The target was a structural protein from unclassified Caudoviricetes.

Target sequence: MKRIATTNKNNIWYDYLIFKVGDAISHLSRDWINVSGSNSEPNNSSSDWVSTSQNSSSLKETIAATEDQTVIELTTDPDSVEVFINQAYQIEEIDYTYLDGTITMTNTLYEGDIINVRKF

Starting nanobody (VHH), numbered sequentially along the chain: EVQLVESGGGLVQAGGSLRLFCAASGFISSDNNAAWLRQAPGKRREWVALIFSDGTIRYADSVKDRFTISRDNAKNTVSLQMNSLKPEDTAIYFCARRDDYRRTLWGQGTQVTVSS

Predicted complex (target, then binder):
Amino acid sequence: MKRIATTNKNNIWYDYLIFKVGDAISHLSRDWINVSGSNSEPNNSSSDWVSTSQNSSSLKETIAATEDQTVIELTTDPDSVEVFINQAYQIEEIDYTYLDGTITMTNTLYEGDIINVRKF
Amino acid sequence: EVQLVESGGGLVQAGGSLRLFCAASGFISSDNNAAWLRQAPGKRREWVALIFSDGTIRYADSVKDRFTISRDNAKNTVSLQMNSLKPEDTAIYFCARRDDYRRTLWGQGTQVTVSS
Repeated sequence: MKRIATTNKNNIWYDYLIFKVGDAISHLSRDWINVSGSNSEPNNSSSDWVSTSQNSSSLKETIAATEDQTVIELTTDPDSVEVFINQAYQIEEIDYTYLDGTITMTNTLYEGDIINVRKF
Repeated sequence: EVQLVESGGGLVQAGGSLRLFCAASGFISSDNNAAWLRQAPGKRREWVALIFSDGTIRYADSVKDRFTISRDNAKNTVSLQMNSLKPEDTAIYFCARRDDYRRTLWGQGTQVTVSS
């Protein structure tokens, strides 16, 4: 059974939805407007969607580190990030690197360190 | 606790030069990583020059060939020579240095203003 996107009160993308031109959806930390009437996955490569803005509820992650952790997998794939460990600003290329939703710390974290990520 | 103090900022005409200095108030190993970052009004903080413990240096594309980071181990200072300054270089400039406990120390910043 297919649901028409205009009845999706939560604005959450699912692959089974049917869209028309002008319908809006939230996906991958962004809001998208349908421009084709077709339903590919909303992303920067899709010809079916154009992005309008990031939504604020998905612009941040807070993660408690485990002992000896170096890799942090985000739930989304932002274009860029700002990283804080225990509220301390981290310098990209010195303290971490970022690629495709993955933050790799230069040094291991301790259990209980609080990782705050701002997404852009 | 060791503090960093930036100096050398000020107002300069486009095309001019400034040299920023970063001094430490106490002991920091001279071979730790150091960086200069900047933040313009309404913009995110961005690194502009990095110097790694092994002496490797990296510059942001926007300042490459105009800025030079250097380290004086005898004086335990880090500096940034800024040439051919443009109005878009206007920002607060911050020095950051890694301490021996894997923490990054920050200064309070020094204002650089480039008028057209």

The structures and outcomes described here are computed predictions, not experimental measurements.

## Asn33→Met + Arg102→His

The prediction for Asn33→Met + Arg102→His was a major setback. In the parent, here the starting nanobody, Asn33 of CDR1 lay against the target's Ile94. Arg102 of CDR3 rested on the target's Asn107 and hydrogen-bonded to Tyr110 and the Thr108 backbone. The variant could not be placed reliably, and neither mutation could be blamed separately.

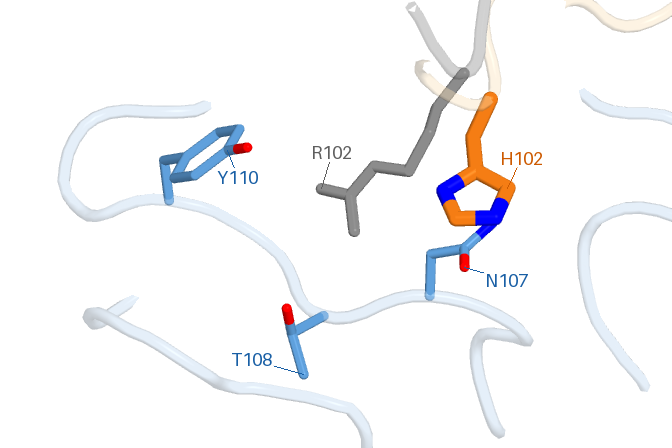
Arg102→His overlaid on the parent's pose near Asn107, Thr108 and Tyr110, with the old side chain gray, the new one orange and target residues blue. Dashes in these pictures mark polar contacts in a single prediction; the text goes by what most predictions agree on, which may be fewer bonds.

## Phe52→Asp

In this binder, Phe52→Asp sharply reduced predicted binding. The CDR2 phenylalanine had packed against the target's Glu93 and Ile94, whereas the variant found no dependable binding mode. Aspartate probably suffered both from losing the ring's broad surface and from bringing negative charge near a glutamate.

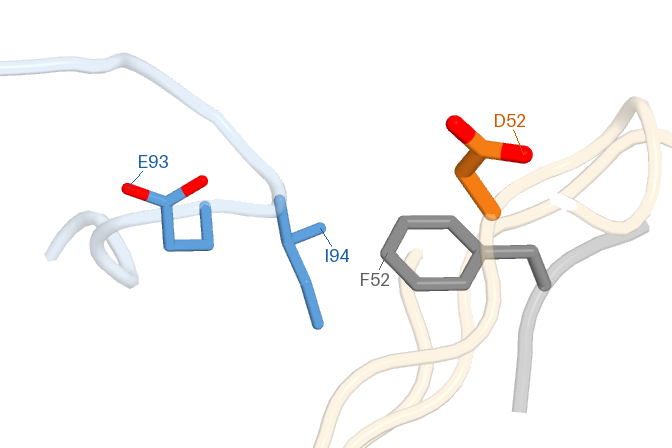
Phe52→Asp beside the target's Glu93 and Ile94.

## Ala35→Gly

When Ala35→Gly was introduced, modelled binding was greatly weakened. Ala35 of CDR1 only grazed the target's Ile91 and Ile94, so its contacts hardly explain why the variant lacked a credible pose. Glycine may have loosened the local backbone or left a cavity.

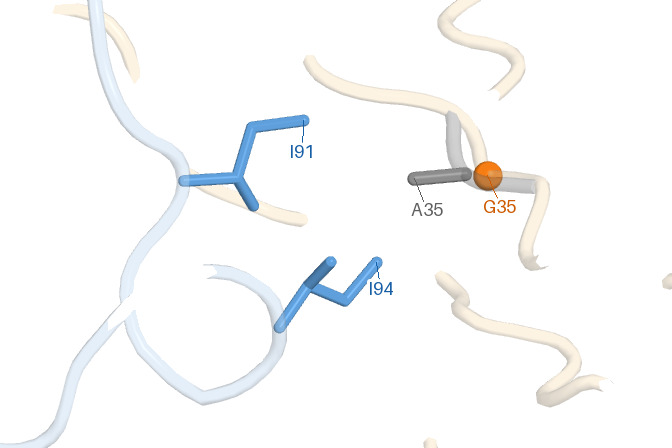
Ala35→Gly overlaid on the parent's pose near the target's Ile91 and Ile94.

## Ile57→Thr + Arg98→Gly

The computed verdict on Ile57→Thr + Arg98→Gly was a heavy loss. Ile57 of CDR2 had no lasting contact with the target, but Arg98 of CDR3 formed a salt bridge with the target's Asp95. No reliable complex emerged. Removing that charge pair was the likelier cause, although the mutations were not separated.

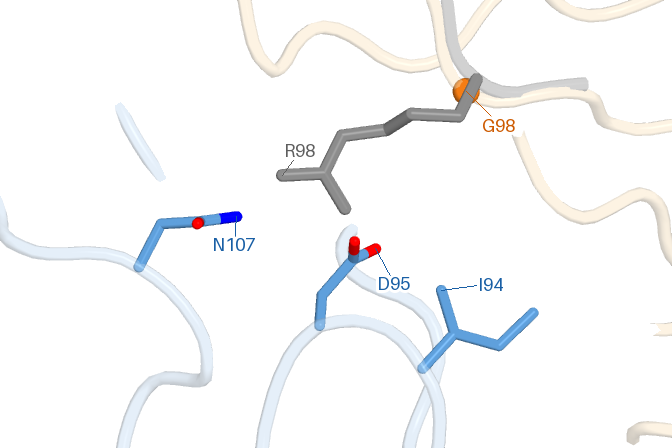
Arg98→Gly overlaid on the parent's pose near the target's Ile94, Asp95 and Asn107.

## Arg58→His + Thr104→Arg

Introducing Arg58→His + Thr104→Arg gave much looser predicted binding. Arg58 of CDR2 had formed a salt bridge with the target's Glu93, while Thr104 of CDR3 brushed the target's Ile91 and Asp95. The variant's position was uncertain. A short, mostly neutral histidine may have failed to pair with the glutamate, or the new arginine may have crowded the interface.

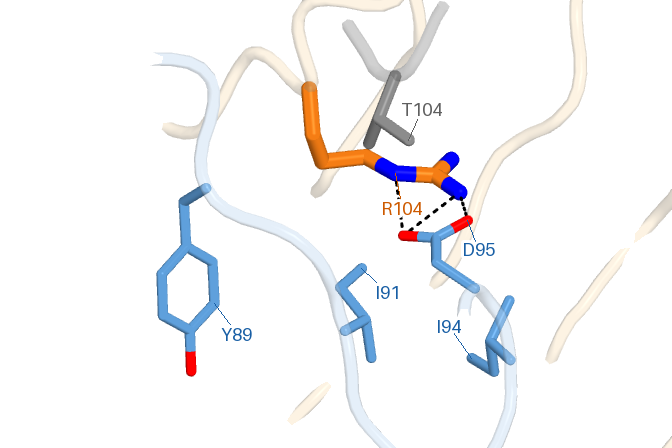
Thr104→Arg near the target's Tyr89, Ile91, Ile94 and Asp95.

## Phe52→Gln

For Phe52→Gln, the predicted result was a severe setback. The ring that had covered the target's Glu93 and Ile94 gave way to a flexible amide, and no convincing pose remained. Because glutamine is uncharged, repulsion alone seemed insufficient to explain this position's sensitivity; nonpolar packing probably mattered too.

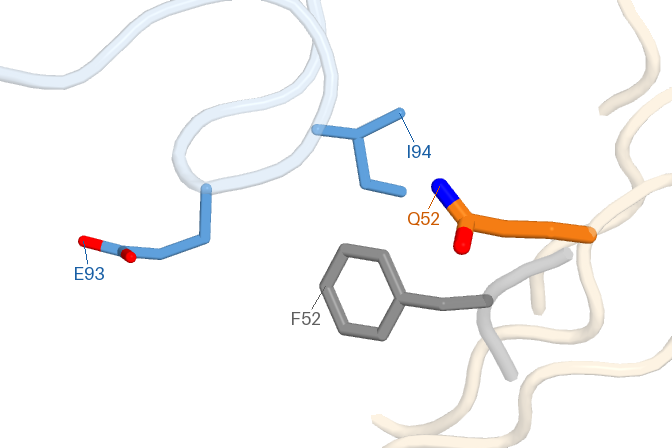
Phe52→Gln beside the target's Glu93 and Ile94.

## Asn33→Phe + Phe52→Met

In this nanobody, Asn33→Phe + Phe52→Met greatly reduced expected binding. Both original residues touched the target's Ile94, and Phe52 also met its Glu93. The variant did not dock reliably. A ring at position 33 may have been too bulky, or methionine a poor substitute for the flat face at 52.

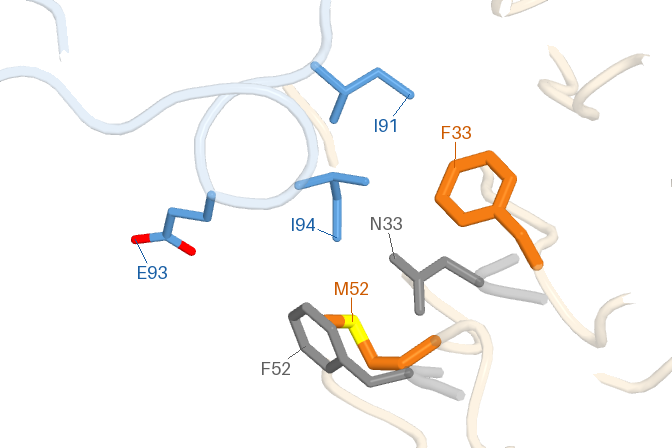
Asn33→Phe + Phe52→Met near the target's Ile91, Glu93 and Ile94.

## Arg102→Ser

With Arg102→Ser in the parent, modelled binding was essentially unchanged, and the mutation was not kept. Serine only skimmed the target's Asn107 and gave up arginine's hydrogen bonds to Tyr110 and the Thr108 backbone. Those bonds evidently contributed little overall. This cast suspicion on Asn33→Met in the first variant, without clearing histidine.

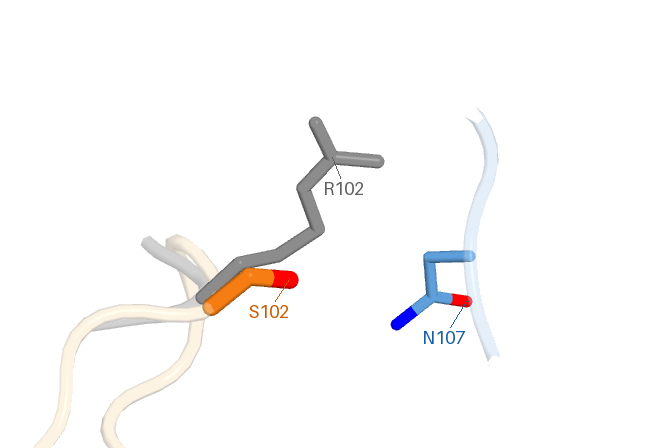
Arg102→Ser near the target's Asn107, with the parent overlaid on the new pose.

## Ala34→Ser

The computed verdict on Ala34→Ser was neutral, so the parent was retained. Either residue at this CDR1 position made only glancing contact with the target's Ile94, and the added hydroxyl found no partner across the interface.

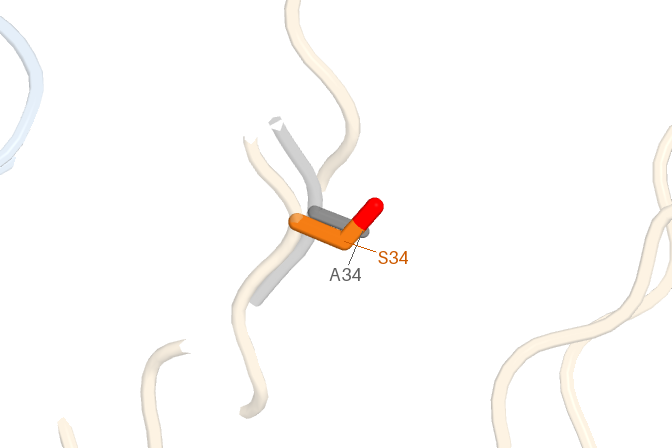
Ala34→Ser, with no target residue close enough to be drawn.

## Arg98→Lys

Introducing Arg98→Lys gave tighter predicted binding, and this variant became the parent. Lysine preserved the salt bridge with the target's Asp95 and added packing against Ile94 and Asp95.

The pose also shifted. The binder's Arg102 left the target's Asn107, while its Tyr101 gained packing against the target's Ile85 and Leu109 and a backbone hydrogen bond to Gln90. The slimmer cation may have let CDR3 settle more closely while keeping its charge pair.

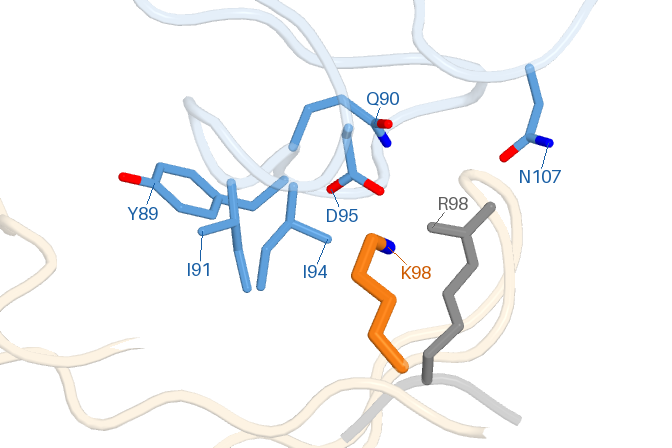
Arg98→Lys among target residues including Ile91, Ile94 and Asp95.

## Leu50→Phe

The prediction for Leu50→Phe was a large setback. Leu50 of CDR2 packed against the target's Glu93 and Ile94, and the phenylalanine variant had no trustworthy pose. Both side chains are hydrophobic, so the difficulty was probably shape: a rigid ring may not have fitted the space leucine filled.

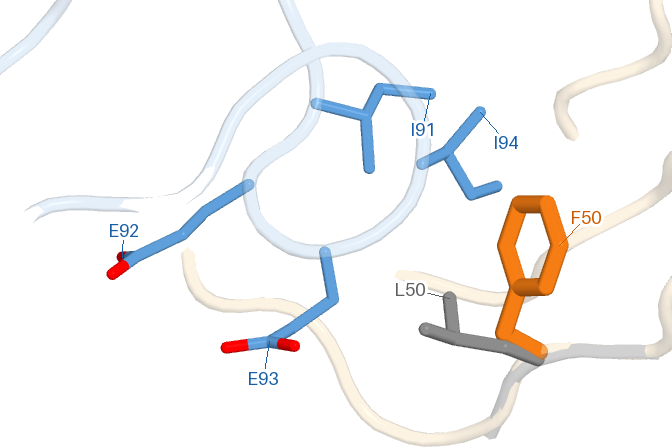
Leu50→Phe overlaid on the parent's pose near the target's Ile91, Glu92, Glu93 and Ile94.

## Phe52→Tyr

In this binder, Phe52→Tyr boosted predicted binding and was carried forward alongside Lys98. Tyrosine retained the packing against the target's Glu93 and Ile94 and added a hydrogen bond to the Glu93 backbone. Unlike aspartate or glutamine, it supplied a polar group without sacrificing the ring, which probably accounted for the gain.

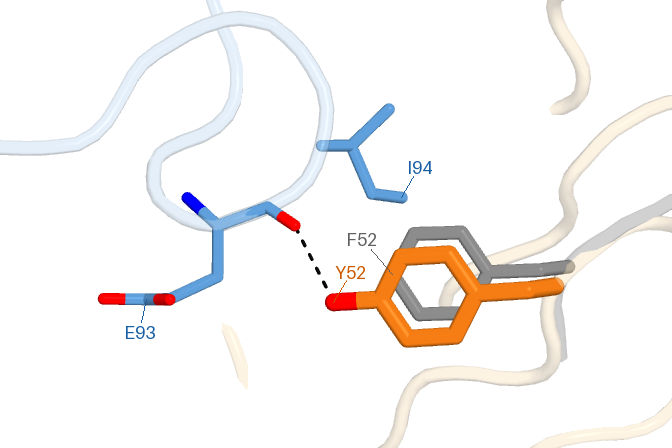
Phe52→Tyr beside the target's Glu93 and Ile94.

## Lys98→Tyr + Arg102→Tyr

When Lys98→Tyr + Arg102→Tyr was introduced, modelled binding was much weaker. Tyr98 packed against the target's Ile91, Ile94 and Asp95, but offered Asp95 a hydrogen bond in place of the salt bridge. Tyr102 made no persistent contact, whereas arginine had leaned on the target's Tyr110.

The pose moved, and the binder's Tyr101 lost its contacts with the target's Ile85, Gln90 and Leu109. The earlier tolerance of Ser102 pointed toward position 98, though it did not establish the cause.

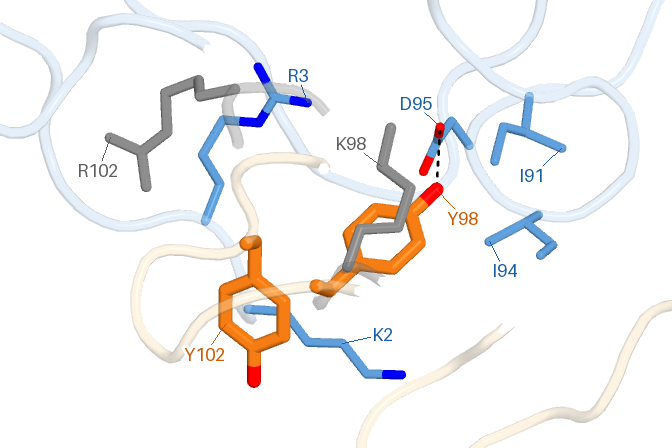
Lys98→Tyr + Arg102→Tyr near target residues including Ile91, Ile94 and Asp95, with the parent overlaid on the new pose.

## Ala35→Ile + Tyr101→Leu

The computed verdict on Ala35→Ile + Tyr101→Leu was a steep loss. In the parent, Tyr101 packed against the target's Ile85, Leu109 and Asp113, and hydrogen-bonded to Asp113, to the Tyr110 backbone and, through its own backbone, to Gln90. No well-defined complex formed with the variant. Leucine lacked the ring and hydroxyl, but isoleucine could also have crowded the spot where Ala35 just reached the target's Ile91 and Ile94.

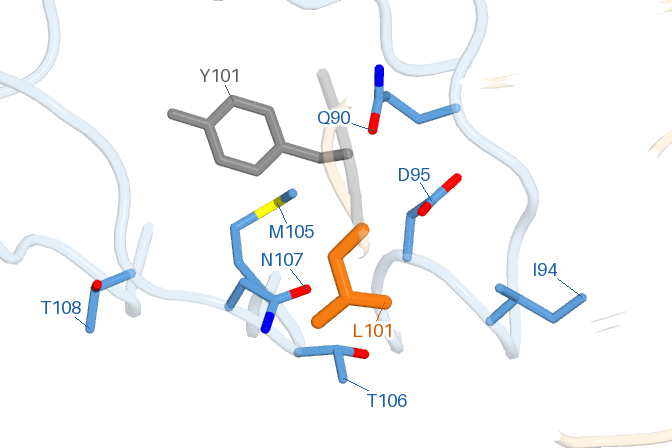
Tyr101→Leu overlaid on the parent's pose near target residues including Gln90, Asn107 and Thr108.

## Asn33→Ala

Introducing Asn33→Ala left predicted binding steady, and the mutation was not adopted. Alanine still packed against the target's Ile94, suggesting that the amide was dispensable. Elsewhere, the binder's Arg102 regained the target's Asn107, while Tyr52 lost its hydrogen bond to Glu93, Lys98 its packing on Asp95, and Tyr101 its packing on Ile85. None of these lost contacts therefore appeared indispensable.

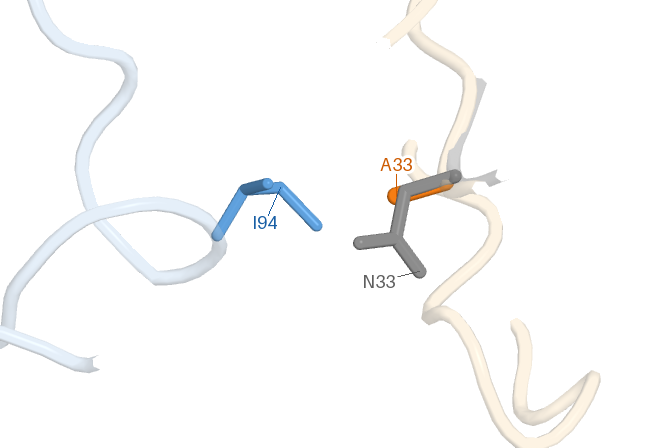
Asn33→Ala beside the target's Ile94.

## Ala96→Trp

For Ala96→Trp, the predicted outcome was a serious setback. Ala96, at the base of CDR3, lightly touched the target's Ile91, and the variant could not be positioned with any certainty. Slight contact did not imply spare room: the indole probably collided with the target or with neighboring binder residues.

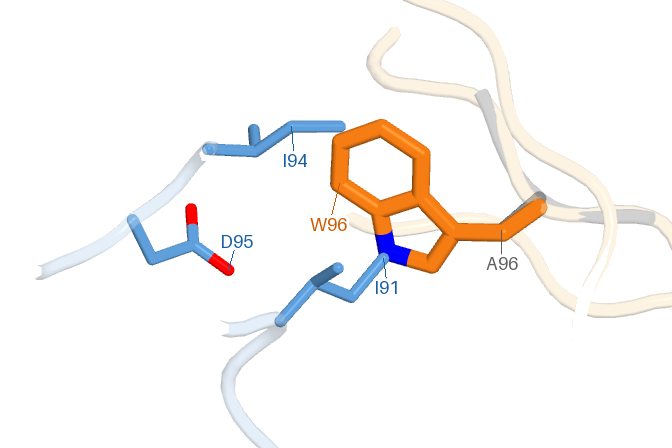
Ala96→Trp overlaid on the parent's pose near the target's Ile91, Ile94 and Asp95.

## Tyr52→Leu

In this nanobody, Tyr52→Leu reduced expected binding. Leucine still met the target's Ile94 but lost both the packing and the hydrogen bond with Glu93. The binder's Arg58 also stopped packing on Glu93, and a salt bridge gained between framework Arg44 and the target's Glu82 did not compensate. An aliphatic side chain apparently did only part of the ring's job.

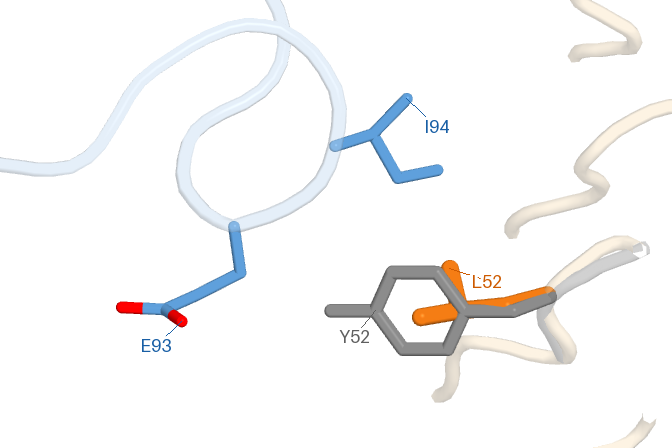
Tyr52→Leu beside the target's Glu93 and Ile94, with the parent overlaid on the new pose.

## Arg58→Lys + Asp99→Ala

When Arg58→Lys + Asp99→Ala was introduced, modelled binding improved, and both mutations were kept. Lys58 maintained the salt bridge with the target's Glu93, though without arginine's packing. Position 99 in CDR3 had no stable target contact before or after.

The binder's Tyr101 left the target's Ile85, packed against Asn107 and hydrogen-bonded to Tyr110, while its Arg102 gained a salt bridge with the target's Asp113. Packing of Tyr52 on Ile94 and of Lys98 on Asp95 was lost. Removing a negative charge near an acidic surface may have helped, but neither mutation was tried alone.

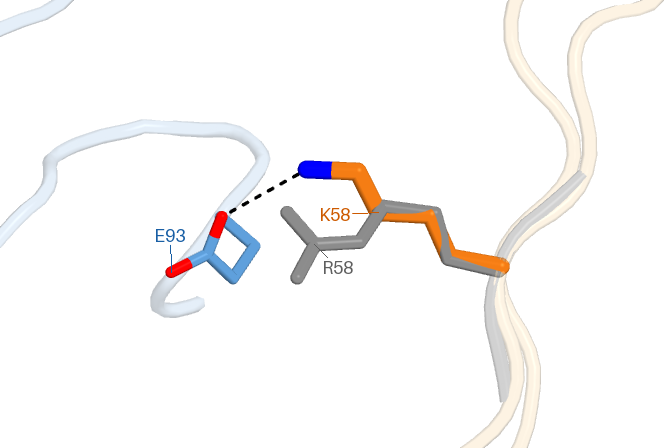
Arg58→Lys beside the target's Glu93.

## What the target favored

The best design carried Phe52→Tyr + Arg58→Lys + Arg98→Lys + Asp99→Ala. It had a confidently modelled interface and was predicted to bind far better than the starting nanobody.

Final sequence: EVQLVESGGGLVQAGGSLRLFCAASGFISSDNNAAWLRQAPGKRREWVALIYSDGTIKYADSVKDRFTISRDNAKNTVSLQMNSLKPEDTAIYFCARKADYRRTLWGQGTQVTVSS

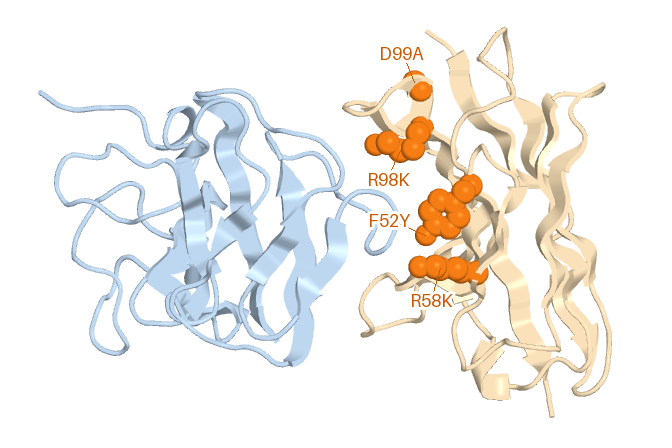
The final complex, with the target pale blue, the binder pale orange and side chains that differ from the start shown as orange spheres.

The predictions favored a binder that covered the target's Tyr89–Asp95 loop with nonpolar side chains and met its acids with positive charges. That meant an aromatic ring at binder position 52, preferably tyrosine, leucine at 50, and lysines at 58 and 98 facing the target's Glu93 and Asp95. Tyr101 extended the interface toward the target's Asn107 and Tyr110, whereas Arg102 had been replaceable by serine in the starting design.

The framework, left unmutated, supplied further contacts. Its Leu37 and Trp106 lay against the target's Ile91, Arg45 and Trp106 against Tyr89, and Trp47 against Glu92 and Glu93, while Arg44 paired with Glu82.

The predictions argued against nonaromatic residues at binder position 52, glycine at 35, and large rings at 50 or 96. With less certainty, because the mutations came in pairs, they also disfavored bulk at 33, 35 or 104, replacement of Tyr101, and loss of the positive charge at 58 or 98.